# Side-chain preferences of a minibinder against a Roadblock/LAMTOR2 domain

The surface covered by the binder combines an exposed β-strand edge, a neighbouring helical face with aromatic and aliphatic side chains, and a largely polar loop that joins them. It belongs to a Roadblock/LAMTOR2 domain-containing protein from Tylenchomorpha, and the binder is a 72-residue minibinder. Nothing here has been tested at the bench: all structures and effects on binding are a model's predictions.

Target sequence: MLKTRALDAFLGEVVGGGVAGIVLFNKDGLTVSRALDNSRGGGNVYSALLANIWETFERHGVRDELKEVVIGCENGTVVLTRVASMLLAVLGTEDAPLGVLLVKLHALVDQLKIPLSAIST

Starting binder sequence: NSDIPEDEILFTLELRGASGRILVIAEDRDGRVAIEEFGADDRPSLEELALAVRYAREAERRLQALFRRLAQ

Structure prediction before any mutation:
């Protein structure tokens, strides 16, 4: 069984170098684990809205399976994907190149896929 | 909607699949929305797209507050 504190610590190793935060949450928008450059992350509001975006487009039978959602904001970028039965978001600073965020997102998916499959089943 | 100049884009929502981009939604500071589609066979309805844009706008506003705190 994967413990929340160990998962938080693992995600925390990725924060920095353009990554402002990482949030792992279920499809209902409830946070399972997170690491933010500021430890005072804000509740479940971000994850719930991101989960709604994912569900809206996942359900419409896109010809290619939906792999990522990229949200470009004035002050940063969010890259979002599915891993096992959950959703993973990487929050990038304004200066972070999108390619770097996507590489880190995909690396996290590769590392988390097996541990998270053990929890979600 | 008309095309939006890149320097006026306030926010974007990009869907990506195995073959590349599927859909890009962009909004400028005046609230103008542009949608560009890349080969999707089944489209969300106009109503569903409007809902997704509303969710993305709300998410952006709250993430903006978070990003500002992280920059301090």
């Amino acid at each position: 069984m994967l413990k929340t504190r160990a998962l938080d610590a693992f995600l925390g190793e990725v924060v920095g170098g353009g990554v402002a935060g990482i949030v792992l949450f279920n499809k209902d928008g409830l946070t399972v684990s997170r690491a933010l450059d500021n430890s005072r992350g804000g509740g479940n509001v971000y994850s719930a809205l991101l989960a709604n975006i994912w569900e809206t487009f996942e359900r419409h039978g896109v010809r290619d399976e939906l792999k990522e959602v990229v949200i470009g904001c004035e002050n940063g970028t969010v890259v979002l994907t599915r891993v096992a039965s959950m959703l993973l978001a990487v929050l990038g600073t304004e200066d972070a190149p999108l390619g770097v965020l996507l590489v880190k997102l995909h690396a996290l998916v590769d590392q988390l896929k097996i541990p998270l499959s053990a929890i979600s089943t | 909607n008309s095309d939006i100049p890149e320097d006026e884009i306030l926010f974007t929502l990009e869907l990506r699949g195995a073959s590349g981009r599927i859909l890009v939604i962009a909004e400028d500071r005046d609230g103008r929305v542009a949608i560009e589609e890349f080969g999707a066979d089944d489209r969300p309805s106009l109503e569903e797209l409007a809902l997704a844009v509303r969710y993305a706008r709300e998410a952006e506003r709250r993430l903006q507050a978070l990003f500002r705190r992280l920059a301090q």

In the starting complex, the binder's first strand pairs with the target's edge, using the backbones of T12, E14 and R16 to hydrogen-bond with target G72, V70, E68 and K67. The binder's helix lies across target Y46, L49, I53 and F57. Each mutant carries one replacement in the binder and is compared with the running best, initially the starting design.

## 1. A18K

A18K leaves predicted binding unchanged. In the loop after the binder's first strand, alanine only grazes target D64, E65 and K67. Lysine forms a hydrogen bond to target D64, but through its backbone, so the charged side chain has no evident role. Alanine is retained.

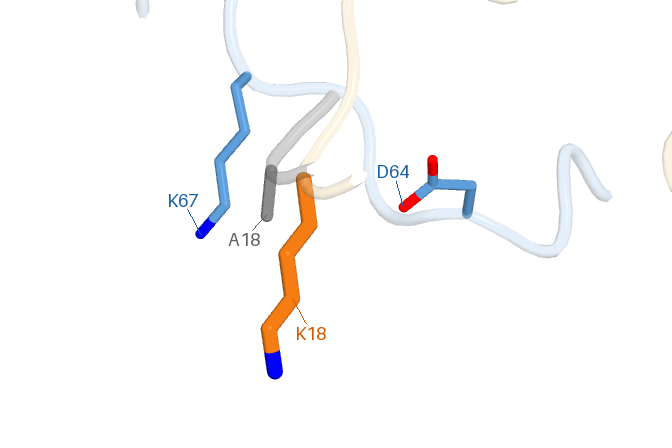
A18K near target D64 and K67, with the old side chain in gray, the new one in orange and target residues in blue. Each close-up shows one of several predicted models, with close polar atoms joined by dashes; the text goes by what most predictions agree on, which may be fewer bonds.

## 2. A18G

Removing the same side chain through A18G is predicted to be harmless. Glycine makes a backbone hydrogen bond with target E65, while some packing elsewhere is lost. The alanine methyl group appears dispensable, but its removal offers no advantage and is not carried forward.

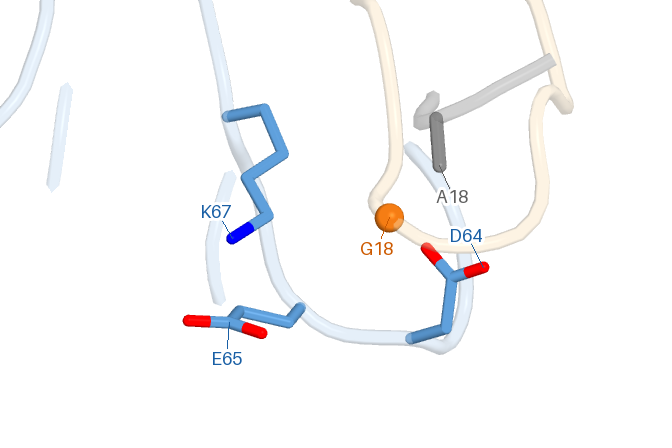
A18G beside target D64, E65 and K67, with the old binder superposed on the new pose.

## 3. L66Y

With L66Y in the binder's helix, predicted binding stays about the same. Tyrosine rests against target Y46 and L91, as leucine does. The site seems to accept either an aliphatic or an aromatic side chain, and the running best keeps leucine.

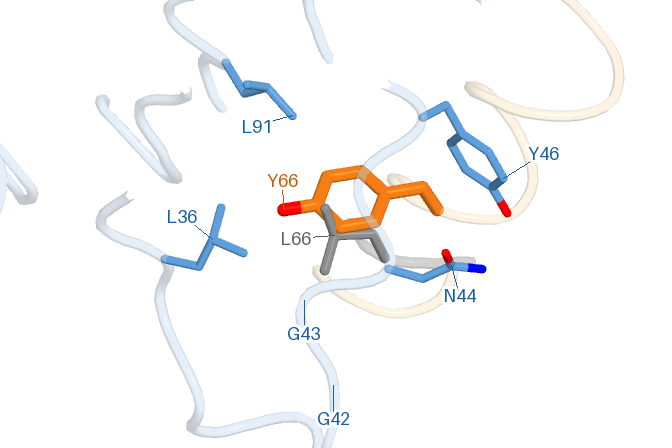
L66Y and its target surroundings, including N44, Y46 and L91.

## 4. L63Q

L63Q greatly reduces predicted binding. Leucine projects from the binder's helix onto target Y46 and V78, whereas glutamine makes only glancing contact with target C73 and V78. The likely cost is that of placing a polar amide in a hydrophobic site while giving up close packing. The mutant is set aside.

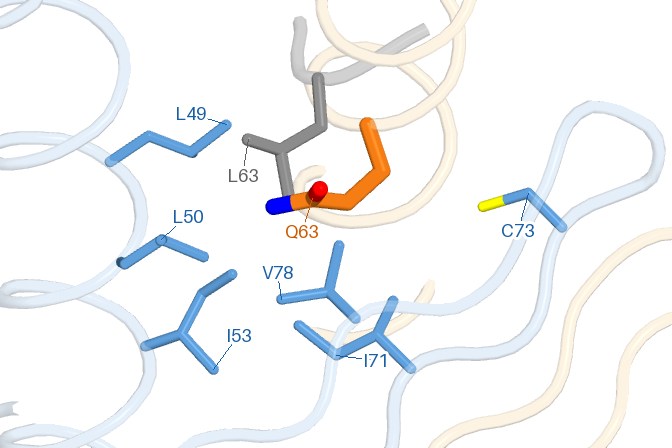
L63Q among target L49, I71, C73 and V78, with the old binder superposed on the new pose.

## 5. L63S

L63S is predicted to be harmful, though less so than glutamine. Serine also gives up leucine's packing, but it hydrogen-bonds to target Y46, which may offset part of the loss. Both polar replacements point to a need for nonpolar bulk, and leucine stays.

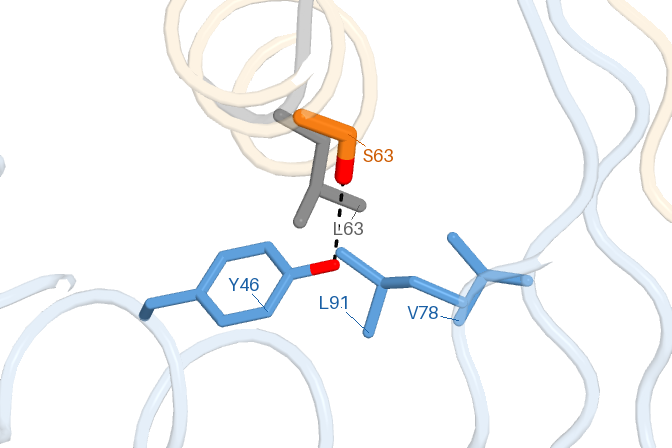
L63S with target Y46, V78 and L91.

## 6. R16S

Predicted binding is unchanged by R16S, in the binder's first strand. Arginine's salt bridge and packing with target E68 disappear, yet serine preserves the backbone hydrogen bonds to target K67 and E68. Strand pairing therefore seems to matter more here than the charge pair. The running best is unaltered.

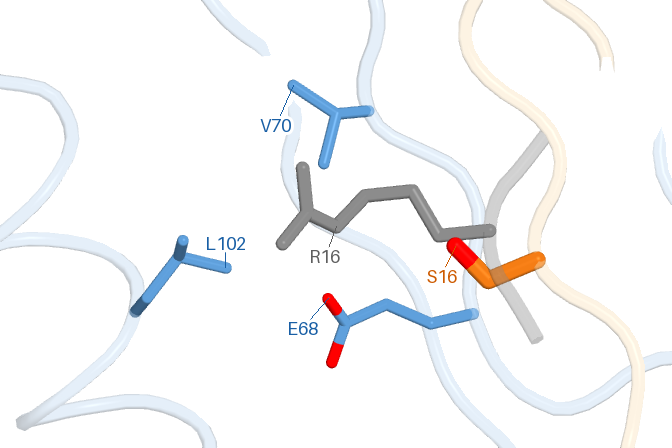
R16S with target E68, V70 and L102.

## 7. A56Q

The helix replacement A56Q reduces predicted binding and is dropped. Alanine just brushes target I53, while glutamine lies against target I53, T56 and F57 and hydrogen-bonds to T56. These added contacts do not explain the result. Crowding, or the cost of partly burying an amide, may outweigh them.

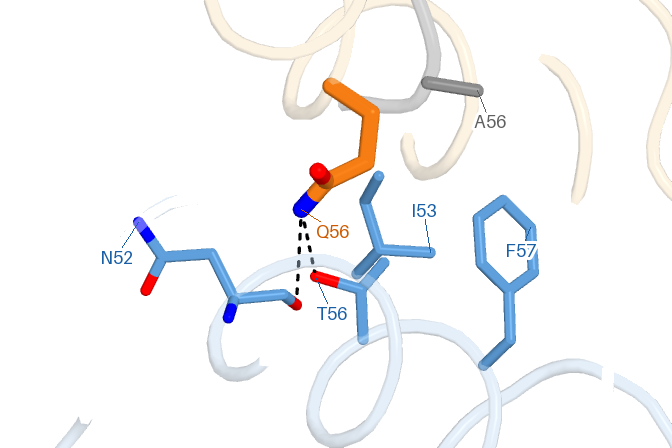
A56Q against target N52, I53, T56 and F57, with the old binder superposed on the new pose.

## 8. E48S

E48S, near the beginning of the binder's helix, is predicted to be harmless. Glutamate leans on target H60 and hydrogen-bonds to it, whereas serine scarcely reaches it. That hydrogen bond appears to contribute little, perhaps because water competes for both partners. With nothing gained, glutamate remains.

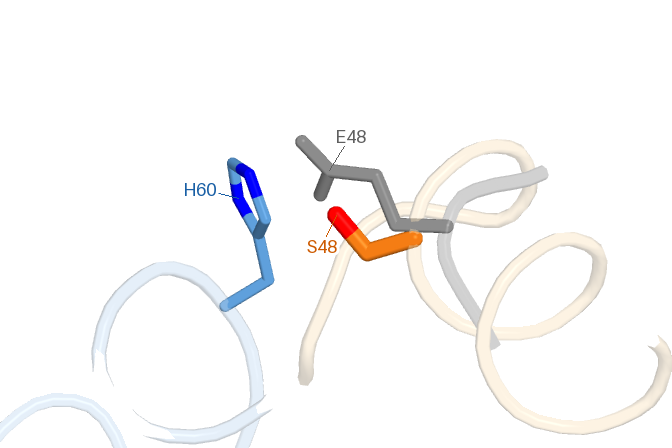
E48S beside target H60, with the old binder superposed on the new pose.

## 9. R62Q

R62Q makes no appreciable difference to predicted binding. From the binder's helix, arginine lies along target V45 and Y46, while glutamine settles against target L49. One contact may simply compensate for the other, and the positive charge seems unnecessary. The replacement is not adopted.

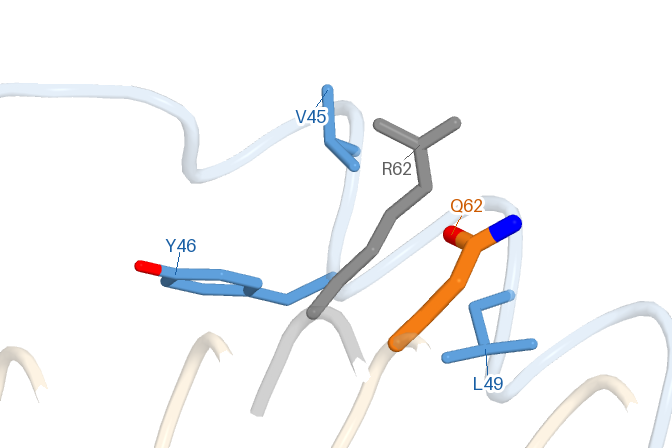
R62Q with target V45, Y46 and L49.

## 10. E48I

With E48I, predicted binding is unchanged. Isoleucine maintains contact with target H60 but cannot reproduce glutamate's side-chain hydrogen bond. As with serine, this suggests that the bond is expendable, and the running best stands.

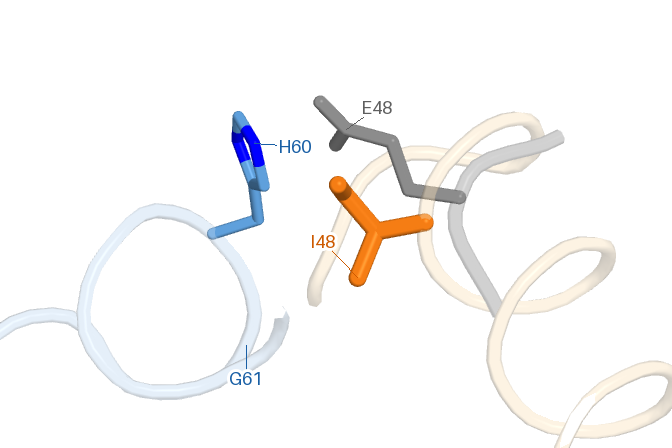
E48I near target H60 and G61, with the old binder superposed on the new pose.

## 11. A18Y

The loop replacement A18Y is predicted to be harmless. Tyrosine turns alanine's faint contacts into packing against target E65 and K67 and a backbone hydrogen bond to target D64, although binder S19 loses a hydrogen bond to that aspartate. Position 18 thus tolerates very different sizes, and alanine is kept.

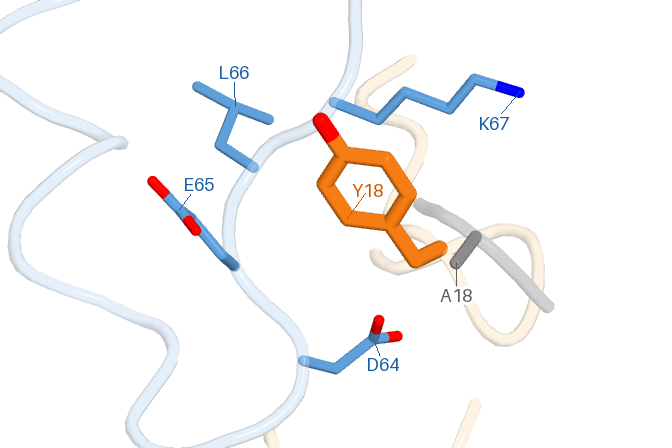
A18Y alongside target D64, E65, L66 and K67.

## 12. E48D

Predicted binding is reduced by E48D. Aspartate, one methylene shorter than glutamate, loses target H60 and finds no lasting partner. The missing hydrogen bond is an insufficient explanation, since serine and isoleucine also lack it. A charge held close to the backbone may be unfavorable here, or aspartate may disturb the helix. Glutamate is retained.

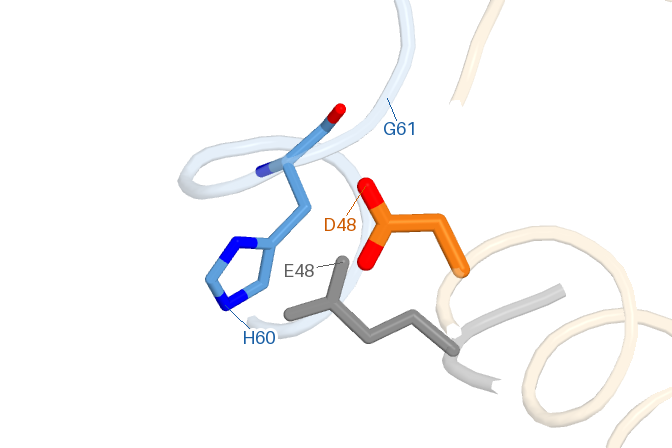
E48D near target H60 and G61.

## 13. E14I

E14I improves predicted binding and becomes the running best. In the binder's first strand, glutamate engages target V70 only through backbone hydrogen bonding. Isoleucine keeps that pairing and adds side-chain contact with the valine. Its β-branched, nonpolar shape plausibly suits both the strand conformation and this hydrophobic neighbour.

The pose also shifts, so the gain may not be wholly local. Binder L15 now reaches target G61 and V62, while binder E48 ceases to rest on target H60.

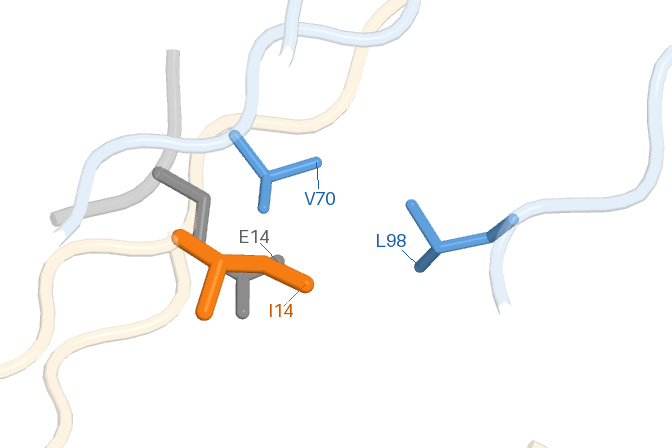
E14I with target V70 and L98.

## 14. L70E

Added to E14I, L70E is predicted to be helpful and is carried forward. In the shifted pose, this leucine near the end of the binder's helix touches target Y46 and makes a backbone hydrogen bond to target N38. Glutamate lies against target R40 and Y46 and hydrogen-bonds to the tyrosine, while binder L63 regains contact with that same ring. A carboxylate probably suits this peripheral site, which offers a hydroxyl group and a nearby positive charge.

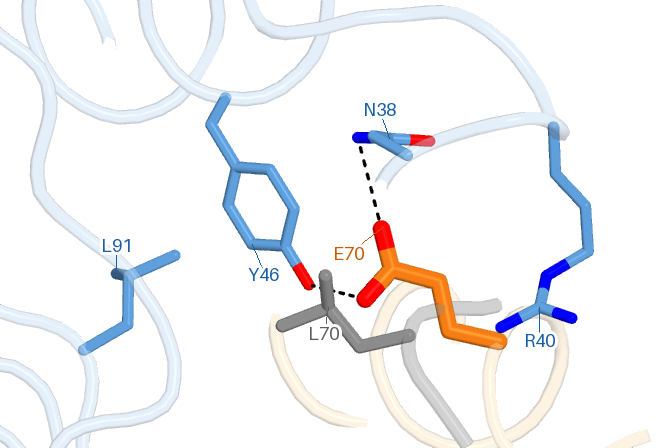
L70E with target N38, R40, Y46 and L91.

## 15. P44L

On the E14I/L70E background, P44L improves predicted binding and joins the running best. Proline, in the loop before the binder's helix, has only marginal contact with target R63 in this pose. Leucine fits against target G61 and R63, and binder L13 and L23 gain contact with target I71 and G61, respectively. The longer side chain probably fills space beside the target loop, although releasing proline's backbone constraint could also contribute.

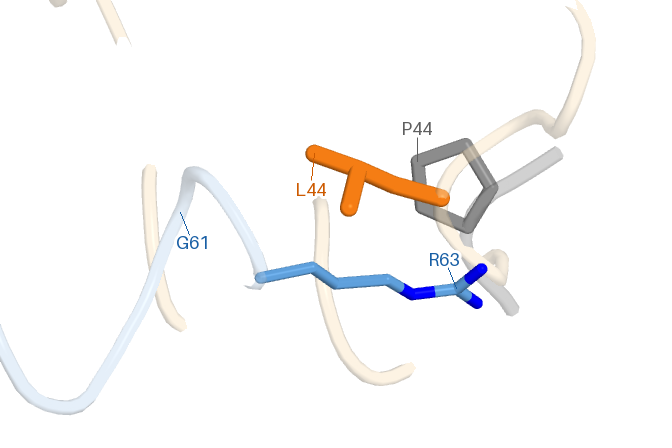
P44L beside target G61 and R63.

## 16. G17A

G17A leaves the predicted binding of E14I/P44L/L70E unchanged. Glycine, at the end of the binder's first strand, only skims the target loop. Alanine makes firmer contact with target V62, but binder L23 and L44 both lose contact with target G61. These effects may cancel, and glycine stays.

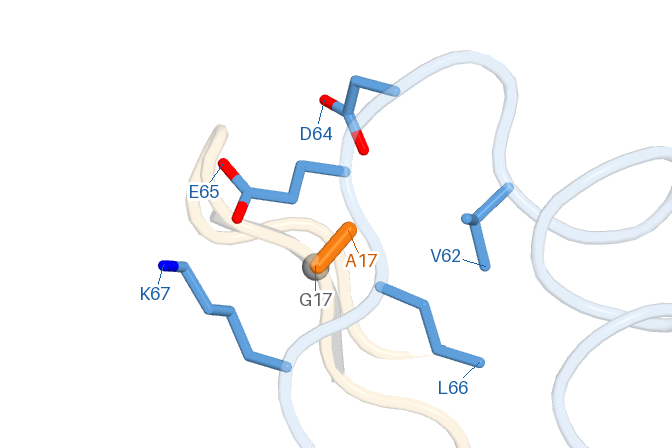
G17A near target V62, D64, E65, L66 and K67.

## 17. Q64E

Q64E, in the binder's helix, is predicted to be harmless. Glutamate reproduces glutamine's packing and hydrogen bonds with target N75. It also brings a negative charge close to target E74, apparently at little net cost. The running best keeps glutamine.

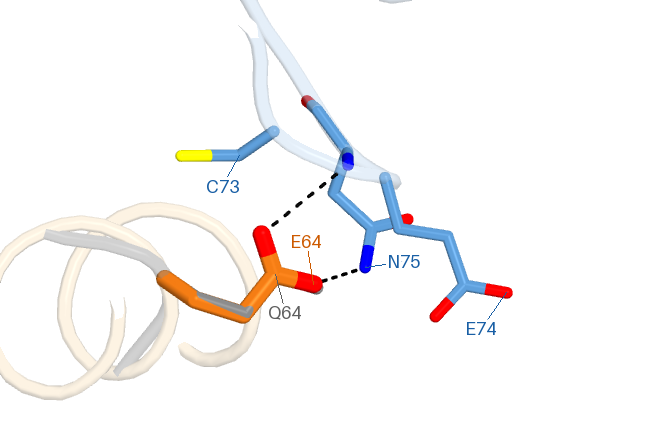
Q64E with target C73, E74 and N75.

## 18. L15K

L15K is predicted to be harmful and is not kept. From the binder's first strand, leucine nestles among target F57, G61, V62 and V69. Lysine abandons these contacts and merely brushes target L66 and E68, presumably because its charged tip is poorly accommodated in a nonpolar pocket.

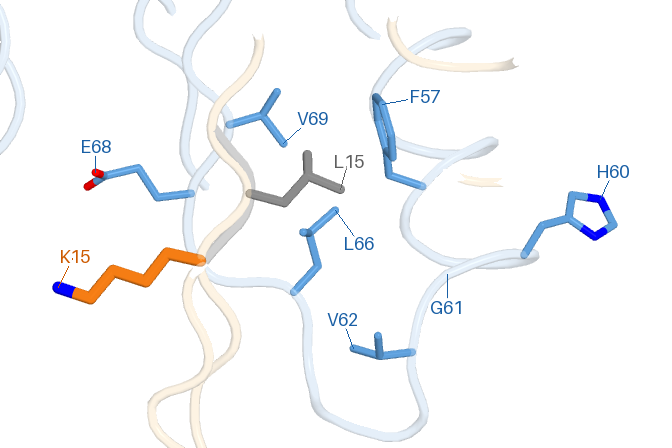
L15K among target F57, G61, V62, L66, E68 and V69.

## 19. L15F

Predicted binding is sharply reduced by L15F, so leucine remains. Phenylalanine still contacts target F57, V62 and V69, and exchanges target G61 for L66. Binder L23 and L44 also lose target G61. The contacts alone hardly explain so large a penalty, but the bigger, rigid ring may distort the fit around the target loop.

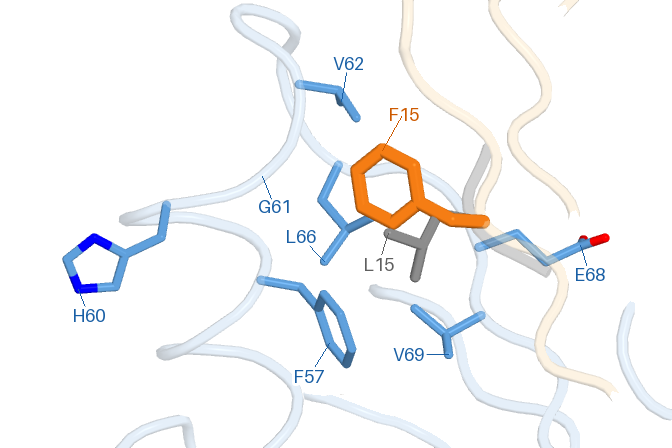
L15F among target F57, G61, V62, L66 and V69.

## What the predictions favor

The best design overall is E14I/P44L/L70E. Its predicted binding is greatly improved over the start, and its interface is modelled with confidence.

Final binder sequence: NSDIPEDEILFTLILRGASGRILVIAEDRDGRVAIEEFGADDRLSLEELALAVRYAREAERRLQALFRREAQ

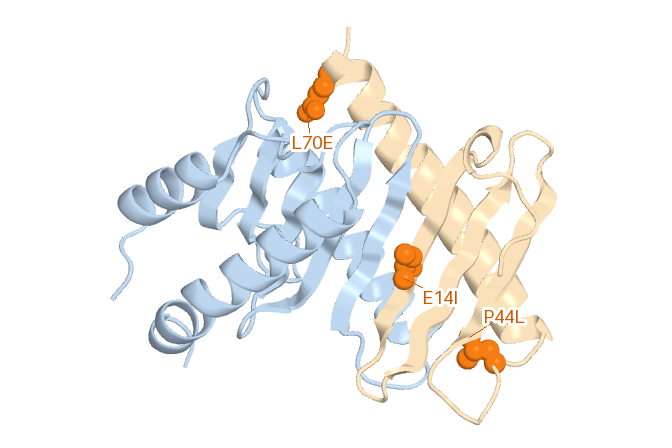
The whole final complex, with the target in pale blue, the binder in pale orange and the side chains of E14I/P44L/L70E as orange spheres.

The predictions favor a binder that pairs its backbone with the target strand from K67 to G72 and supports that pairing with closely fitted hydrophobic side chains. Leucine is preferred at binder position 15, against target F57, V62 and V69, and at binder position 63, against target Y46, L49, I71, C73 and V78. Binder L13, Y55 and F67 extend this packing, although no mutant tests them.

Around this core, predicted binding benefits from isoleucine at binder position 14 beside target V70, leucine at 44 against target G61 and R63, and glutamate at 70 within hydrogen-bonding reach of target Y46. Binder positions 16, 17, 18, 62, 64 and 66 tolerate the replacements tried without a predicted gain.

The binder features to avoid, according to the predictions, are lysine or phenylalanine at 15, polar side chains at 63, glutamine in place of the small alanine at 56, and aspartate at 48. On this surface, an added contact appears useful only when the side chain's shape and polarity also suit the site.